The binder, a nanobody, covered a surface of the DUF402 domain-containing protein from Halonatronomonas betaini made of loops, short stretches of strand and helix faces, where acidic side chains lay among aromatic and polar ones. All structures and outcomes here were predictions from a structural model, unverified by measurement.

Target: MKTGLYKWGDYDFQYNFELIDVFKIVPNGVLCLTSALAYYDLTTYNPWQYEIAIERSKKVTLADYPPIKLVYFSSKQLELGIIEVDIDGHTVRIYDLEKTICDCVRYRNKIGIDIVKEGIKEYLKRKDKDLNKLMKYAEVCRVQKIIKEYLEVLI

Starting nanobody: QVQLQESGGGLVQAGGSLRLSCAASGSSVNFYRLDWDRQAPGKQRELVATIKGGIIPEYADSVKGRFTISRDNAKNTVYLQMNSLKPEDTAVYYCNARAKSSSGEREEYWGQGTQVTVSS

Here is the predicted structure of the unmutated complex.
Amino acid sequence: MKTGLYKWGDYDFQYNFELIDVFKIVPNGVLCLTSALAYYDLTTYNPWQYEIAIERSKKVTLADYPPIKLVYFSSKQLELGIIEVDIDGHTVRIYDLEKTICDCVRYRNKIGIDIVKEGIKEYLKRKDKDLNKLMKYAEVCRVQKIIKEYLEVLI
Amino acid sequence: QVQLQESGGGLVQAGGSLRLSCAASGSSVNFYRLDWDRQAPGKQRELVATIKGGIIPEYADSVKGRFTISRDNAKNTVYLQMNSLKPEDTAVYYCNARAKSSSGEREEYWGQGTQVTVSS
């Protein structure tokens, strides 16, 4: 943290909050997929890369560190469900809970079906779940059939 | 058998700094969440800091801006940097780790604790 002397004590040279660096490299990106699942406590999987959604036509030069995996969304899918959250005093763009589930279902063959099933199972346990919102997002993301199938097995 | 060992506690003057470490040993287990909790005498244990998926830190309001959690993935070690310490930070600090067992169940592991004492 280059400005840490004004915010959080005297550890400026020793601070290395990787997520700040991720958004310096990809300033308009959105945290997604298994990284977002981790934020919501919906996975036991440890992402070894920060999964960042960007618009399909954008080009970003990545550094060797921190490890970033770009995920390319159409404009319509990119803009759906973006929220801002505070992580360690910094504003982070992330997909909301239901959009995260929809994106994971859409990318199930890349991230792994077991990760997706765990994510949905844990999502259904939450008090703040909104199944109507989930199915509305699922329609936009064209995953409503698959999500219905998972819900029929898990409910 | 998985064992967690905290270190780095001690006596420090108010305004000072300490760095706690939590190292895991035993079976090779991938932790999906690591926490620092603390318990002062006569009080309930409270969550201080957490790191989820190795990448998402969160903090209790009482320590925001003063404490920083971090992880060394290569060493499977979690750190808690504590700056601007106050007497009310005096407690036993515990490392807690959550993993998925070979049977697929979510399990928690606790360390023995390390004493932090902040004198006024």

Numbering ran sequentially along each chain, with no antibody scheme. Every swap was made in the binder and judged against the reference, the best design up to that point.

With K52->N + K100->Q, the predicted interaction with the target suffered badly. In CDR2, K52 had formed a salt bridge with target D41, lain against target Y39 and hydrogen-bonded to its backbone. In CDR3, K100 had rested on target T44. The candidate could not be placed reliably. Losing positive charge beside an acid was a plausible cause, but the swaps could not be separated.

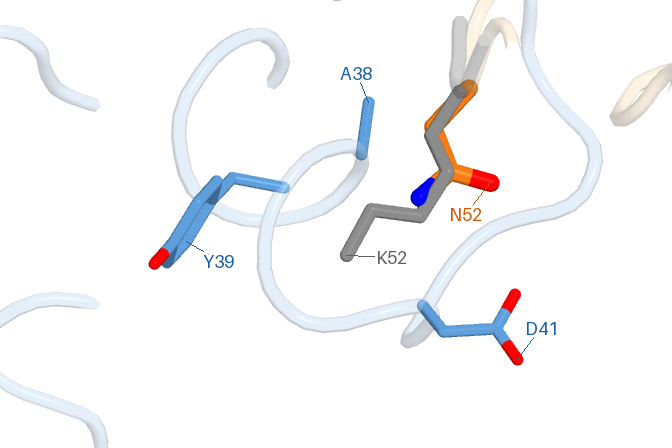
K52->N beside target A38, Y39 and D41, with the old side chain gray, the new one orange and target residues blue. Here and below, any dashes link polar atoms that lie close in one sampled model; the description keeps to bonds found in a majority of the models.

R106->G gave a far weaker predicted hit than the reference. This CDR3 arginine had paired with target E118 and lain along target T44 and E122. Glycine offered neither charge nor reach, which probably explained why no dependable binding mode emerged.

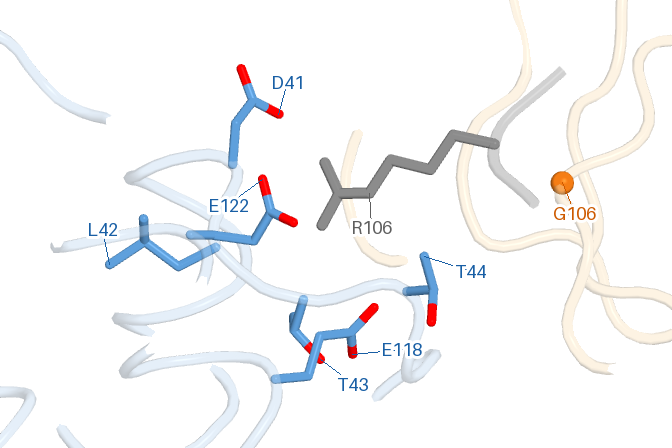
R106->G near target T44, E118 and E122.

After P57->I, the modelled interface was plausibly more stable. The CDR2 proline had touched target F17 and I87, whereas isoleucine met target N16 as the binder repositioned. That exchange did not obviously explain the gain, though release from proline's backbone constraint may have helped. This candidate became the reference.

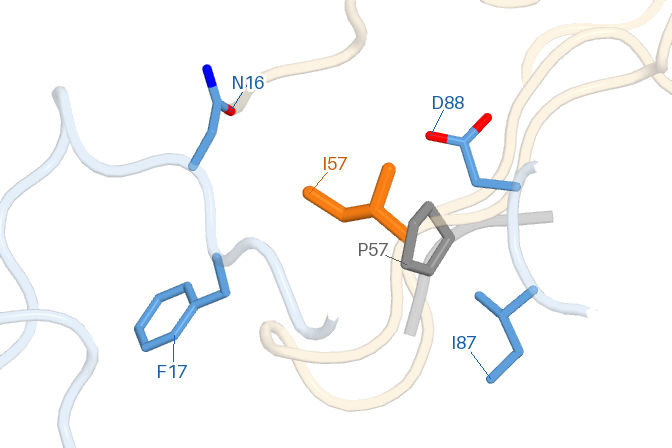
P57->I among target N16, F17, I87 and D88.

With G54->Y + E58->I in CDR2, the target was expected to be held more tightly. Glycine had only grazed target N46, while tyrosine lay against both N46 and target W48. Isoleucine kept the glutamate's contact with target Y39. Binder K52 gained packing against target D41, although binder I55 left target S35 and framework K64 lost a salt bridge to target D86. Either added aromatic surface or one less acid facing an acidic target could have helped. Both swaps were carried forward.

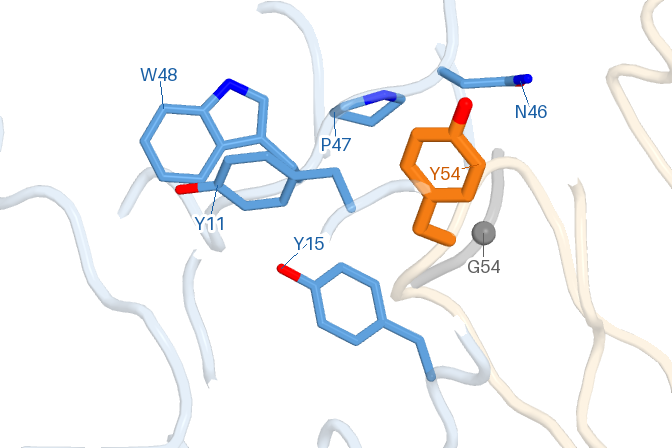
G54->Y beside target N46, P47 and W48.

The model's output for Y32->S was severely impaired binding. The CDR1 tyrosine had leaned on target T44, and with serine the complex had no trustworthy arrangement. The ring probably supplied packing, or support for the binder's loops, that a small side chain could not.

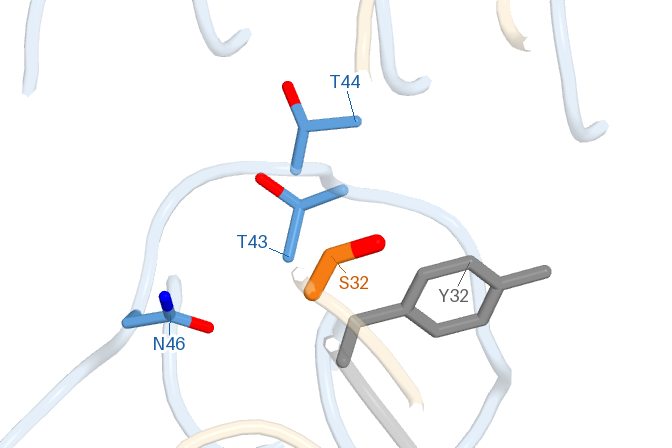
Y32->S near target T43, T44 and N46.

I56->Y + K100->R was predicted to make the nanobody bind worse. In CDR2, I56 had sat against target Y39 and Y50. Tyrosine kept Y39, gave up Y50, and reached target A38 and the backbone of target S35. R100 retained target T44 and added a salt bridge to target E118. However, the binder moved and its I58 came off target Y39, so the new polar contacts may have come at the expense of fit.

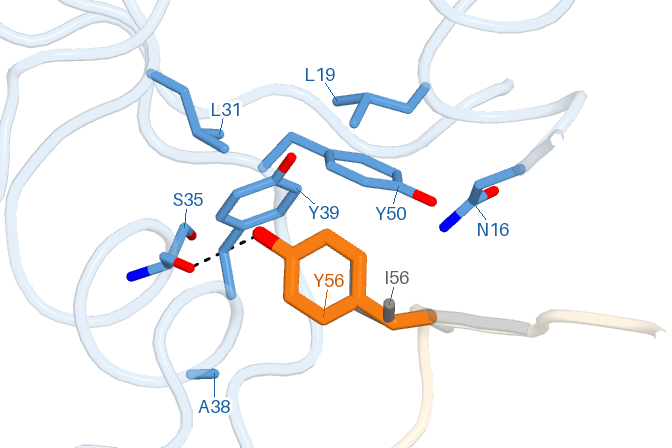
I56->Y near target S35, A38, Y39 and Y50, with the old binder laid onto the new pose.

Under I58->V + R106->Y, the computed interaction suffered. The shorter valine lost steady contact with target Y39. Y106 still lay on target T44 and E122, but replaced arginine's salt bridges to target E118 and E122 with hydrogen bonds and dropped its bond to the backbone of target D41. As the binder shifted, its K52 stopped packing against target Y39 and its Y59 reached target N16. Either swap could have caused the decline.

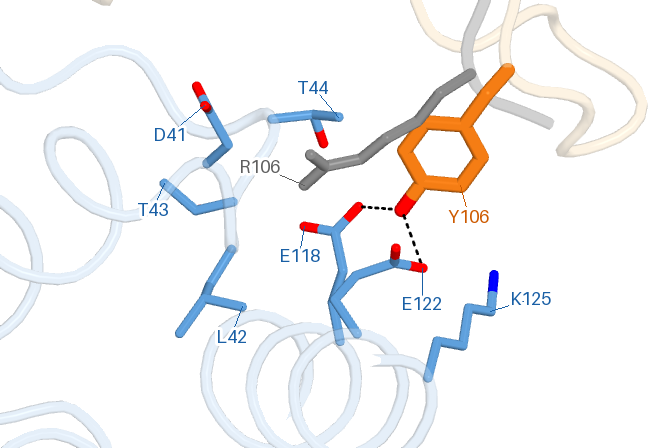
R106->Y near target D41, T44, E118 and E122.

I55->F produced a stronger predicted hit. In CDR2, isoleucine had touched target P47, W48, Q49 and Y50, with a backbone hydrogen bond to Y50. Phenylalanine gave up W48 and that bond but extended to target Y15 and S35, suggesting that a broad ring filled this partly aromatic site better. In the adjusted pose, binder I57 formed a backbone-to-backbone hydrogen bond with target D88, and binder K64 regained target D86. Binder Y54 left target W48, and I57 left target N16. The candidate became the reference.

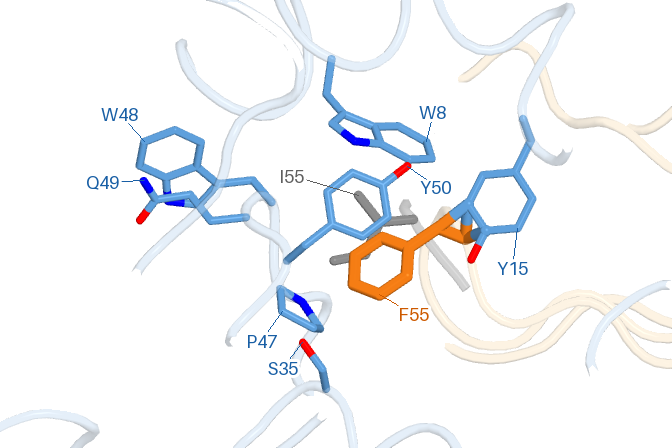
I55->F among target Y15, S35, P47, Q49 and Y50.

After R33->Y, the modelled interface was plausibly far less stable. The CDR1 arginine had formed a salt bridge with target D41, which tyrosine scarcely reached. The binder moved, its K52 losing packing against target A38 and Y39 and its F55 losing target Y15. The charge pair therefore seemed to help position CDR2 as well.

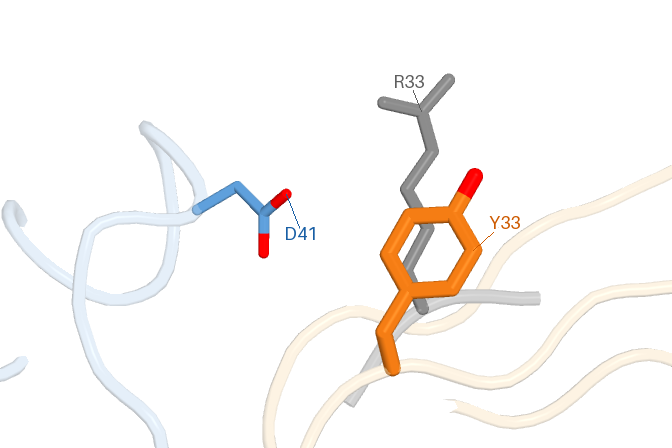
R33->Y facing target D41.

With I57->V, the target was expected to be held about equally tightly. Valine kept both the packing and the backbone hydrogen bond with target D88, while target Y15 slipped away from it and from binder F55. The D88 contacts apparently mattered more than side-chain length here. The reference kept isoleucine.

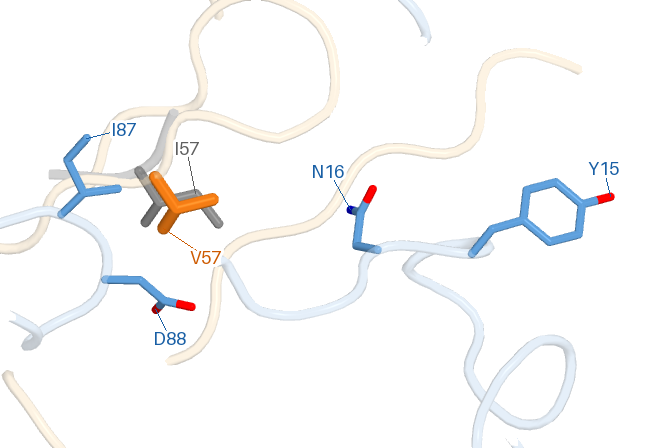
I57->V near target Y15 and D88.

For R106->S, the model returned impaired binding. Serine made no lasting contact where arginine had engaged target D41, T44, E118 and E122, and the displaced binder lost the contact between its F55 and target Y15. Alongside the glycine and tyrosine candidates, this suggested that the glutamates favored a long, positively charged partner.

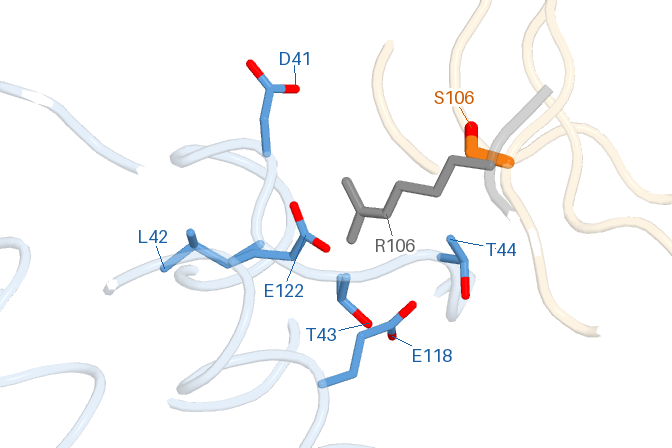
R106->S near target D41, T44, E118 and E122.

I58->L was predicted to make the nanobody bind much as before. Leucine preserved the contact with target Y39 and added target I87 without evident benefit. Either aliphatic shape seemed adequate, and isoleucine stayed.

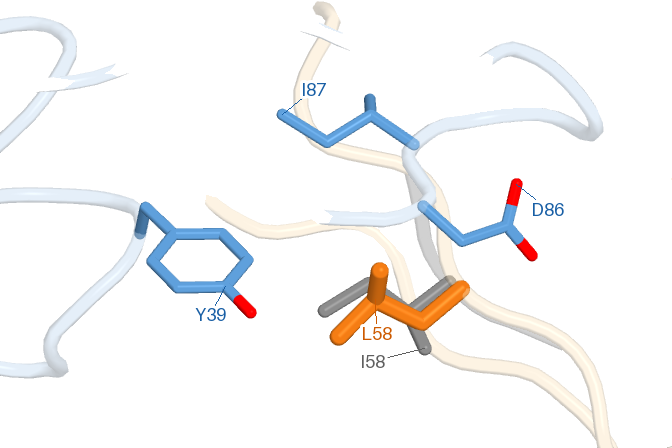
I58->L near target Y39, D86 and I87.

With F55->G, the predicted interaction suffered. The ring had spanned target Y15, S35, P47, Q49 and Y50, whereas glycine only brushed target Y50 and I87. In the altered pose, binder Y54 moved from target N46 onto target W48, Q49 and Y50, evidently without making up the loss. The order of phenylalanine, isoleucine and glycine pointed to a site that rewarded hydrophobic bulk.

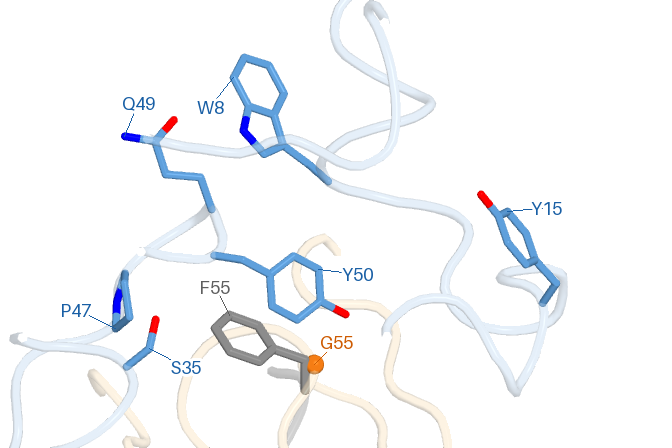
F55->G among target Y15, S35, P47, Q49 and Y50.

Y32->H + R33->G gave a far weaker predicted hit. The swaps replaced the CDR1 residues that had rested on target T44 and paired with target D41, and the model found no convincing placement. Both positions had proved sensitive separately, so whether histidine alone could serve remained unknown.

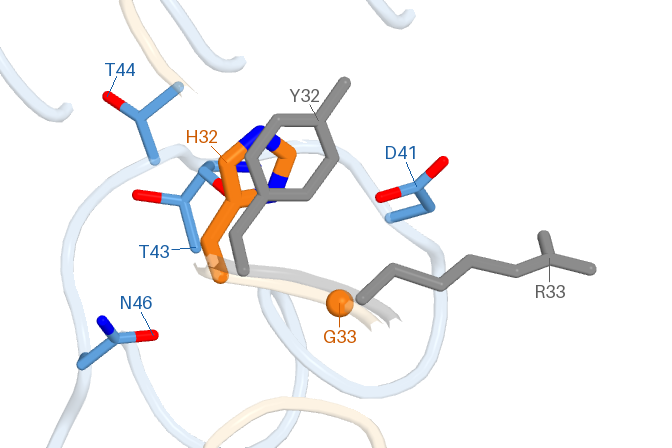
Y32->H + R33->G near target D41, T43, T44 and N46.

After K100->R, the modelled interface was plausibly as stable as before. Arginine lay on target T44 as lysine had, without the salt bridge to target E118 seen when it accompanied I56->Y. That made the tyrosine the likelier cause of the earlier decline, although the reference had since changed. Lysine was retained.

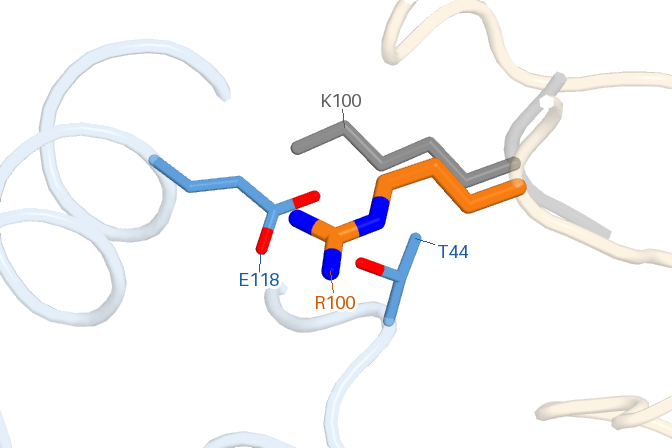
K100->R near target T44 and E118.

The best design overall carried G54->Y + I55->F + P57->I + E58->I, all in CDR2. It was predicted to bind far better than the start, with a confidently modelled interface.

Final nanobody: QVQLQESGGGLVQAGGSLRLSCAASGSSVNFYRLDWDRQAPGKQRELVATIKGYFIIIYADSVKGRFTISRDNAKNTVYLQMNSLKPEDTAVYYCNARAKSSSGEREEYWGQGTQVTVSS

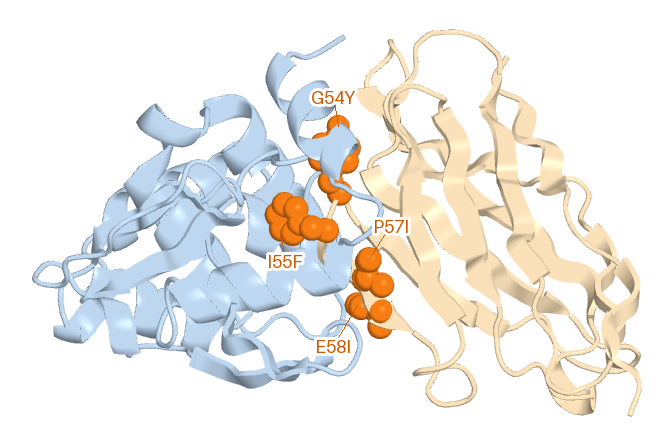
The whole final complex, with the target pale blue, the binder pale orange and side chains that differ from the start as orange spheres.

The predictions favored long, positively charged side chains facing the target's acids: binder R33 and K52 at target D41, and binder R106 at target E118 and E122. The evidence was direct for R33 and R106, while K52 was changed only in a pair. Against target T44, they favored tyrosine at binder position 32, with lysine or arginine at 100.

In CDR2, the predictions favored phenylalanine at 55, reaching target P47 and Y50, and isoleucine or valine at 57, with the backbone free to bond to target D88. Isoleucine or leucine at 58 suited target Y39, and tyrosine at 54 lay against target L5 and N46, though the gains at 54 and 58 were never separated. The changes to avoid were neutral residues at 33 or 106, small side chains at 32 or 55, proline at 57 and, less certainly, tyrosine at 56.